Substitutions in a minibinder against a HEPN domain-containing protein

The starting design is a 67-residue minibinder that lays two helices against a HEPN domain-containing protein from Pseudomonadota.

Target: MTPEALMSKAVRALESARLLLGSGDIDGACNRAYFAMFDAAKAALIELVPDIDPALAKTHSGLISAFSLHLVKGGTLPVEMGRSLNRAHETRQIADYTGDKVSLEQAKVLVEQASLFVETAHARIRAAP

Starting binder: MLRRIIYRVRERRKGAVRAVRRAARRFPELISPELEEEIVDAIDDAFQEIMDPLLQAVVERERRRSQ

Computed backbone of the complex, before any changes:
Amino acid sequence: MTPEALMSKAVRALESARLLLGSGDIDGACNRAYFAMFDAAKAALIELVPDIDPALAKTHSGLISAFSLHLVKGGTLPVEMGRSLNRAHETRQIADYTGDKVSLEQAKVLVEQASLFVETAHARIRAAP
Amino acid sequence: MLRRIIYRVRERRKGAVRAVRRAARRFPELISPELEEEIVDAIDDAFQEIMDPLLQAVVERERRRSQ
Repeated sequence: MTPEALMSKAVRALESARLLLGSGDIDGACNRAYFAMFDAAKAALIELVPDIDPALAKTHSGLISAFSLHLVKGGTLPVEMGRSLNRAHETRQIADYTGDKVSLEQAKVLVEQASLFVETAHARIRAAP
Repeated sequence: MLRRIIYRVRERRKGAVRAVRRAARRFPELISPELEEEIVDAIDDAFQEIMDPLLQAVVERERRRSQ
């Protein structure tokens, strides 16, 4: 999938997250916010890391590690984006698999972080030579 | 009705993931922790591909109702 297509998916997922948040579907909002960040991170890896093998990471954890290693550690993107992506991954799993509920306030923060994440990744991709 | 379909898809995903996690605990020599994560992530990704068009239909309906 191309970086442009992944970014389109990310924007659509973010739009869905906002809708679900507004309707009180906390778990759905967290899920879509995470996937918005995940797709944007993948787009950034493909566009910004020369010779990256898109099949390198077979798991979400592997992709998140690649994002941190190649884009955050090298200074291309802010450290906060690595932290946000990892926290979003954890929060999505809590919403899906545990007895602990994600609060409305936690979901709002996650959707806001996803907005900033997608916007920052997209801007960096467009700024690439 | 569309929300009912979204709910059903979400519940099916949860069920599939629980089945894989249960199988991994019962057969650890067959399903390593790494393989378990790969399968669970593959299930999650497949269900997101189903959810995308369903959620976009909801978004479009909300846009029309706001006009």

All structures and binding effects here are computed, and would need experiments to confirm them. Target residues are labelled as such, and all others belong to the binder.

On helix 1, R10 and R13 pair with target D25 and D96, while V17 rests on target Y97. Helix 2 begins with an acidic stretch facing target K58 to S61 and R92. It then passes target F35 and R32, and ends with L55, V58 and V59 around target L19 and L20. This design is the first baseline.

1. For the R13->V, V59->Y, E62->F candidate, predicted binding strength shrinks sharply. No reliable pose emerges, so the new contacts are unknown. Valine cannot keep the salt bridge from R13 to target D96, and two aromatic rings may crowd target L19, but the effects cannot be separated.

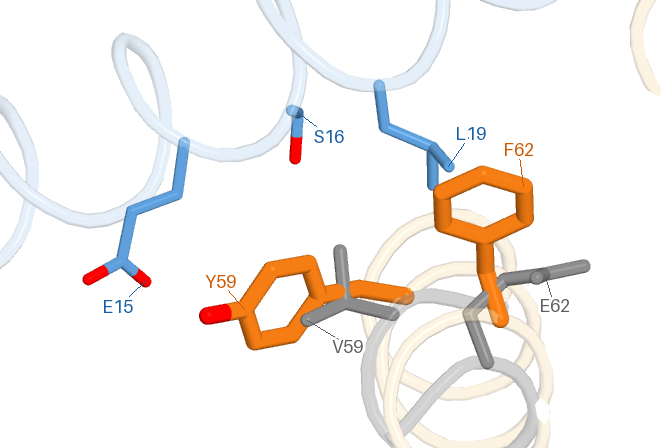
V59->Y and E62->F near target E15 and L19, with old side chains gray, new ones orange and target residues blue. Each close-up shows one of several predicted models, with close polar atoms joined by dashes; only those that persist from model to model count as bonds in the text.

2. The E38->N, D45->L candidate is set against the baseline, and its modelled binding is inferior. N38 largely withdraws from target K58 and T59. L45 gives up a hydrogen bond to target H60 to lie against target F35, F38 and K58. The added hydrophobic contact apparently does not cover the losses.

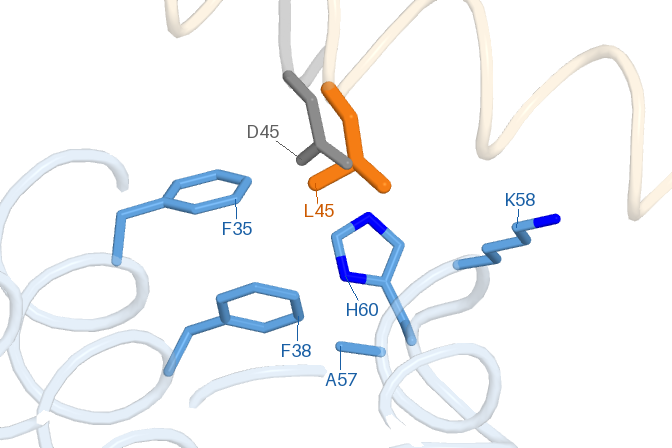
D45->L with target F35, F38, K58 and H60.

3. The predicted effect of D45->Q on binding is negative. Glutamine reaches target F38 and the backbone of target K58, but the bond from this position to target H60 again disappears. As a lone substitution, it suggests that a short carboxylate suits this histidine.

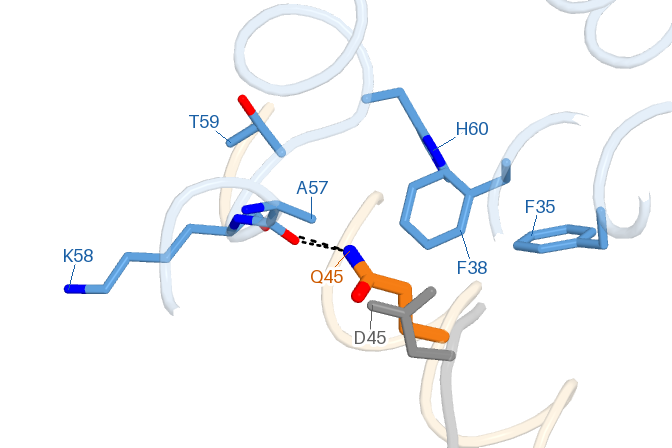
D45->Q with target F38, K58 and H60.

4. With D45->I and R63->M, computed binding weakens. Isoleucine touches target F38 but cannot hydrogen-bond to target H60, and methionine, near the end of helix 2, drops the salt bridge to target E15. Either polar loss could matter.

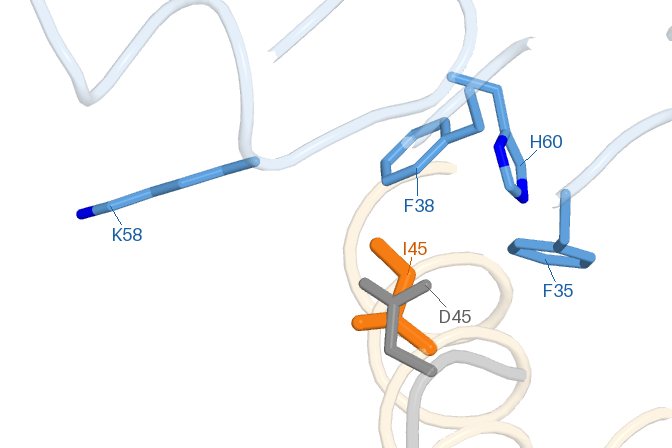
D45->I with target F35, F38 and H60.

5. Compared with the baseline, V58->L gives superior predicted binding and is carried forward. Both side chains sit against target L19, and the longer leucine probably covers it better. Nearby, Q56 gains a hydrogen bond to the backbone of target R12.

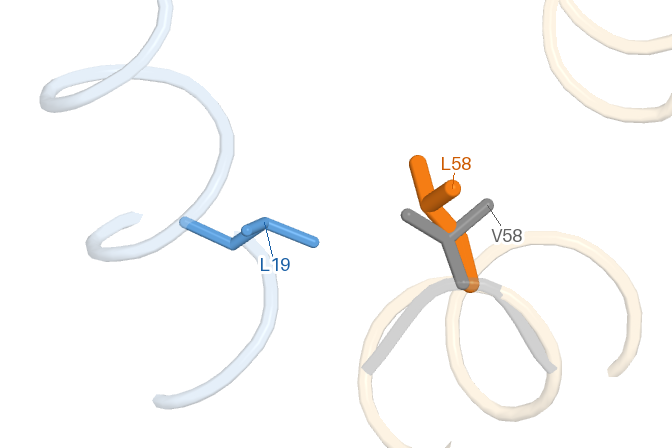
V58->L beside target L19.

6. The effect of L55->H on modelled binding is negative. Histidine keeps the same neighbours, target S16, L20 and R32, and even hydrogen-bonds to that arginine. A polar ring likely fits this partly greasy spot less well than leucine.

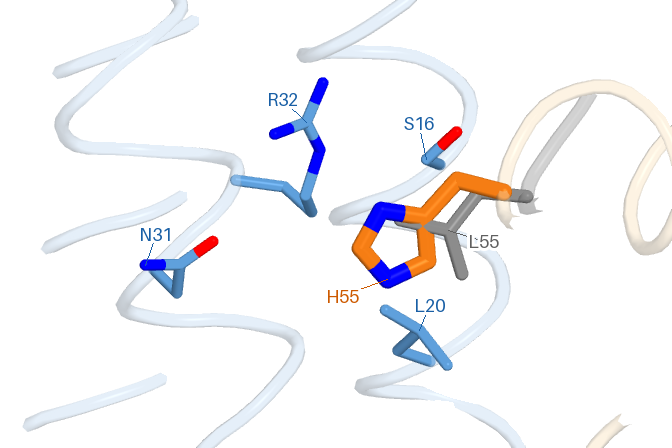
L55->H among target S16, L20 and R32.

7. For E11->D with Q48->R, expected binding strength grows, and both join the baseline. Position 11 has no lasting target contact in either form. In mid helix 2, R48 trades glutamine's hydrogen bonds to target N31 and R32 for a salt bridge to target D39, while staying on target F35. That bridge plausibly outweighs the nearby positive charges of target K9 and R32, although R48 is not tested alone.

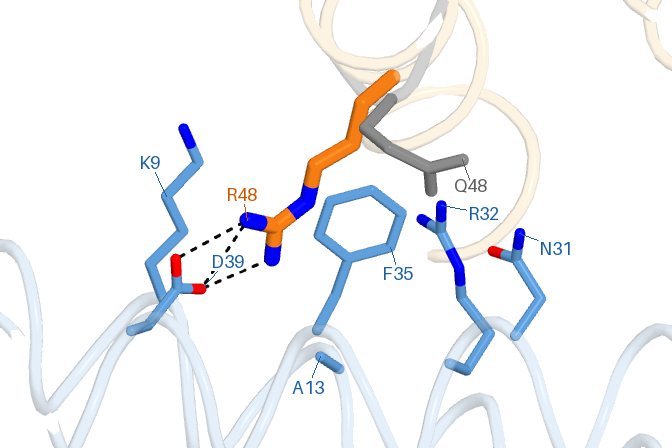
Q48->R with target K9, R32, F35 and D39.

8. The R3->N, K14->H, M51->E candidate is predicted to bind better than the baseline, and replaces it. On helix 1, K14 simply leans on target D96 and Y97, whereas H14 hydrogen-bonds to that aspartate's side chain and backbone. N3 loses a hydrogen bond to target S23, and E51 gives up a glancing contact with target R32. Histidine offers the most visible explanation, but the gain belongs to the trio.

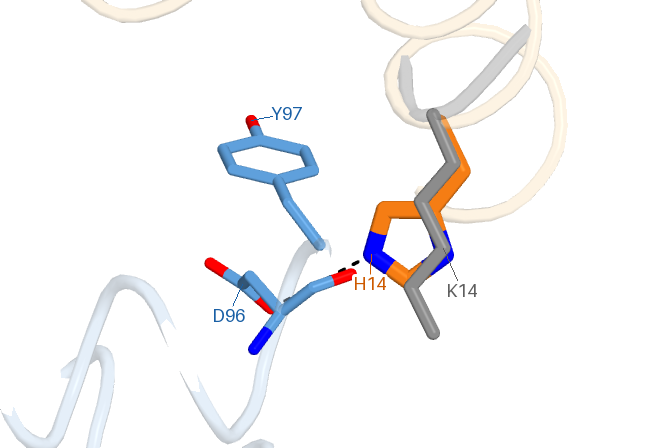
K14->H beside target D96 and Y97.

9. The computed effect of R21->Q on binding is neutral, so the baseline keeps R21. Glutamine loses the hydrogen bond to target Q93 and only grazes target Y97, suggesting that these helix 1 contacts add little overall.

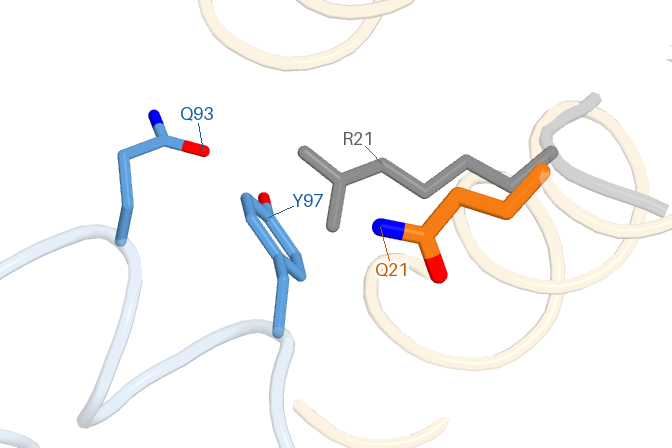
R21->Q near target Q93 and Y97.

10. With E62->D, predicted binding strength persists, and E62 stays. Either acid rests against target L19, so side-chain length seems unimportant at this edge of the interface.

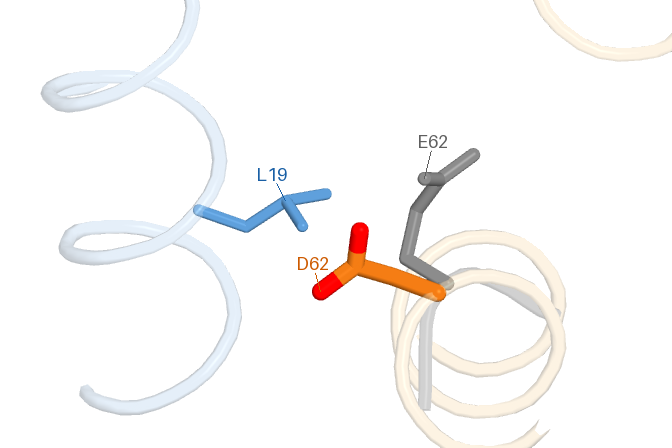
E62->D beside target L19.

11. Set against the baseline, the R48->L, D52->S, L55->Y candidate is far inferior in modelled binding. L48 still meets target F35 but cannot pair with target D39. S52 reduces the salt bridge with target R32 to a hydrogen bond, and Y55 brings a bulky ring against target S16, L20 and R32. Losing the central charge pairs is a likely cause, though tyrosine may contribute.

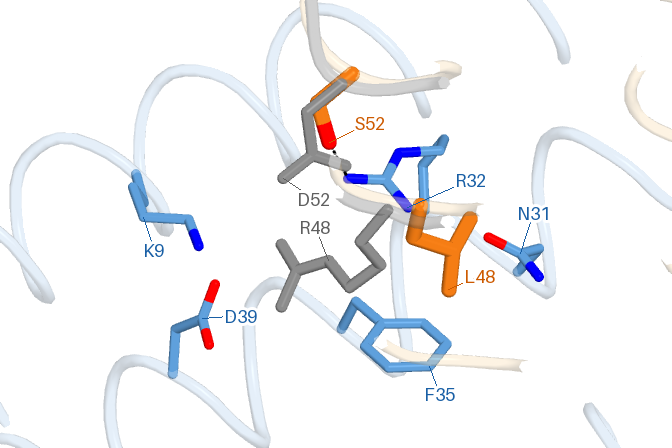
R48->L and D52->S with target R32, F35 and D39.

12. Together, V17->I, R48->Y and L55->G have a negative effect on predicted binding. I17 remains on target Y97, and Y48 reaches target D39 with a hydrogen bond in place of the salt bridge. Glycine bonds to target S16 through its backbone but has no side chain to cover target L20. D52 also loses its bridge to target R32, so several losses may add up.

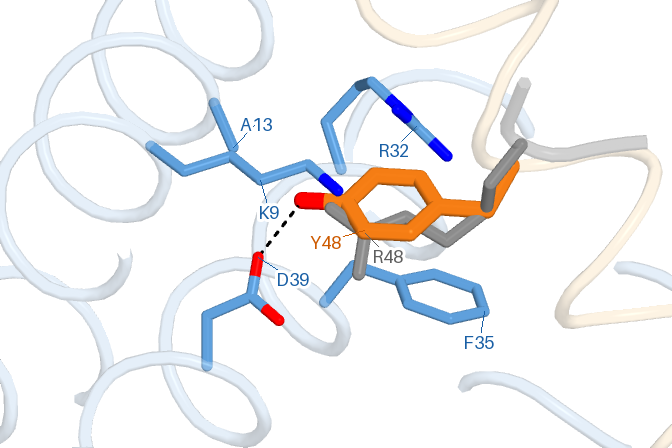
R48->Y with target K9, R32, F35 and D39.

13. For D52->E, computed binding strength shrinks. The charge is unchanged, yet the longer side chain only brushes target R12 and R32. Neighbouring E51 takes over the salt bridge to target R32, apparently without compensating, which suggests that the geometry of the pair matters.

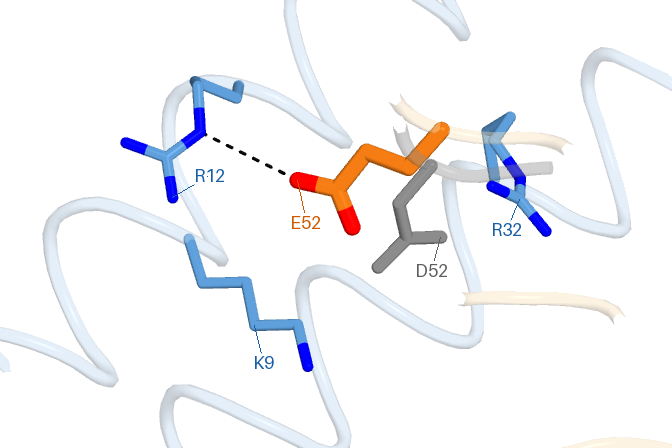
D52->E near target K9, R12 and R32.

14. The H14->R candidate is indistinguishable from the baseline in predicted binding, and H14 stays. Arginine forms salt bridges to target D27 and D96 and bonds to the backbone of target A95 and D96. The cost of ordering and desolvating a long, charged side chain may cancel these additions.

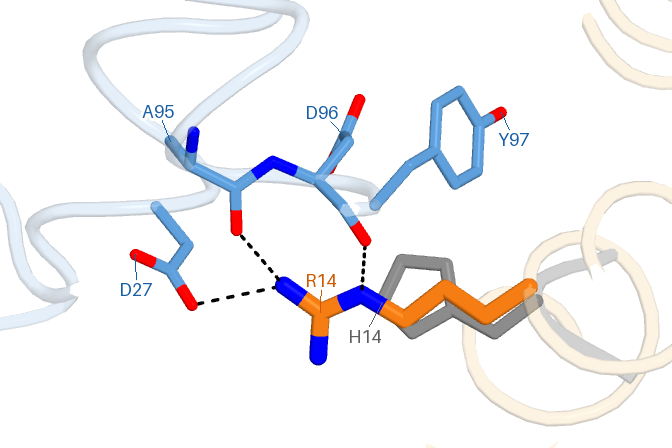
H14->R with target D27, A95, D96 and Y97.

15. The effect of E37->R with D44->W on modelled binding is strongly negative. R37 leaves target T59 and S61. W44 contacts target N31, R92 and D96, but sacrifices the salt bridge to target R92 and the hydrogen bond to target Y97. The binder shifts, and R13 and H14 lose hydrogen bonds too. Added bulk, reversed charge or both could be responsible.

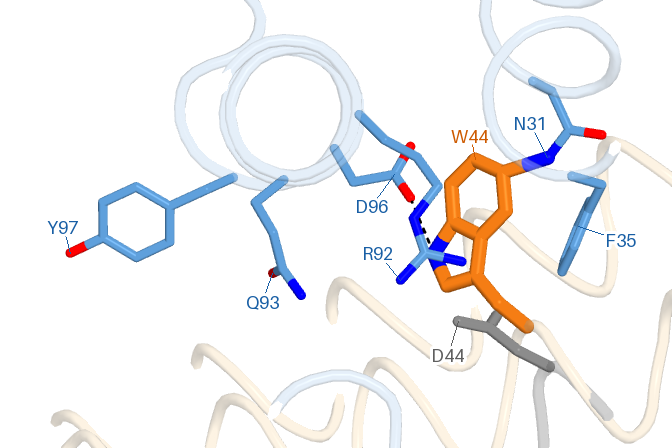
D44->W with target N31, R92, D96 and Y97.

16. With R13->N, H14->W and Q56->E, expected binding strength falls. N13 loses the salt bridge to target D96 and the hydrogen bond to target Y97, and W14 lies on both residues without histidine's hydrogen bonds. E56 gains a salt bridge to target R12, seemingly too little to offset the changes on helix 1.

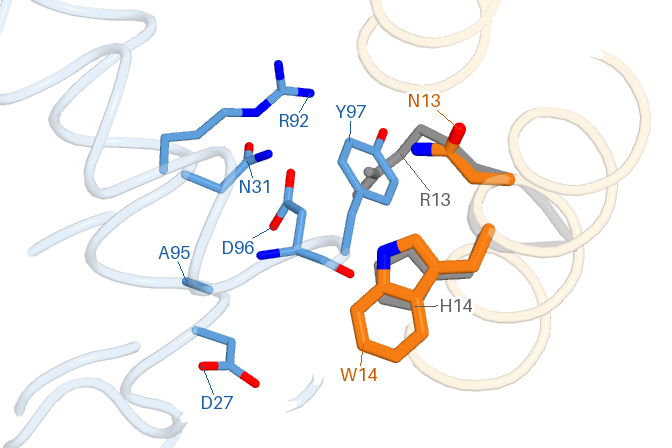
H14->W and R13->N with target R92, D96 and Y97.

17. Measured against the baseline in prediction, E38->S binds about equally well, and E38 stays. Serine lets go of target K58 and scarcely reaches target T59, so glutamate's contact with this loop looks dispensable.

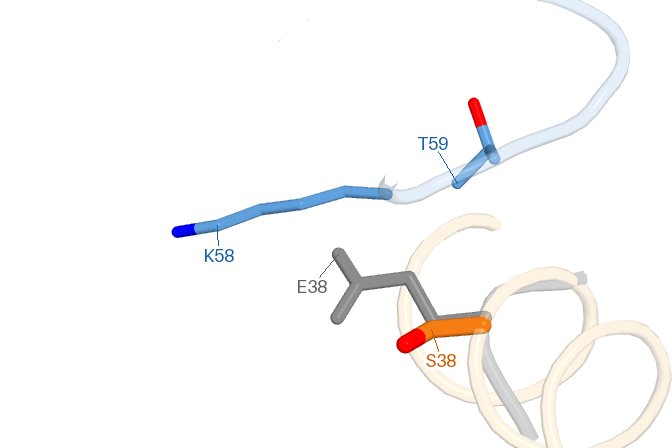
E38->S near target K58 and T59.

18. The predicted effect of D41->N on binding is negative. Asparagine keeps the contacts with target T59 and H60, including the backbone hydrogen bond, so its own contacts do not explain the result. The missing charge may matter, as may the accompanying loss of the bond from D45 to target H60.

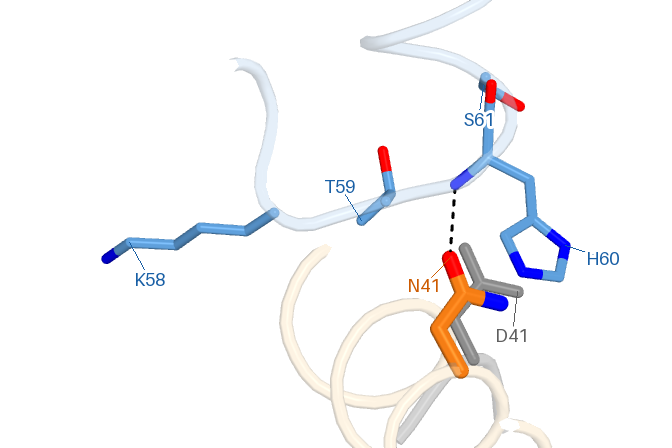
D41->N with target T59, H60 and S61.

The top-ranked design is candidate 8, which carries R3->N, E11->D, K14->H, Q48->R, M51->E and V58->L. It is predicted to bind far better than the starting design, and its interface is modelled with confidence.

Final binder: MLNRIIYRVRDRRHGAVRAVRRAARRFPELISPELEEEIVDAIDDAFREIEDPLLQALVERERRRSQ

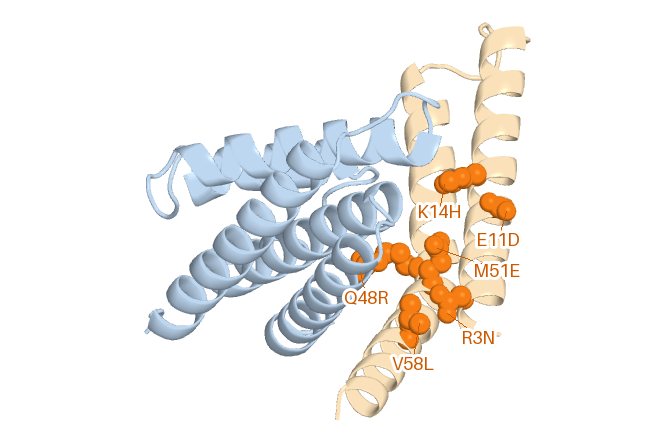
The final complex, with the target pale blue, the binder pale orange and side chains that differ from the start as orange spheres.

Against this target, the predictions favor short acids along helix 2: D41 and D45 at target H60, and D52 at target R32. They also favor leucines at 55 and 58 against target L20 and L19. Evidence from combined substitutions points to D44 at target R92, R48 at target D39, and R13 at target D96 and Y97, supported by a hydrogen-bond donor at 14, either histidine or arginine. Positions 21, 38 and 62 tolerate the smaller polar residues tried.

The predictions argue against neutralizing 41 or 45, lengthening 52, or replacing the leucine at 55 with a polar ring. Large aromatics at 44, 55, 59 and 62 also deserve caution, although each appears only alongside other substitutions.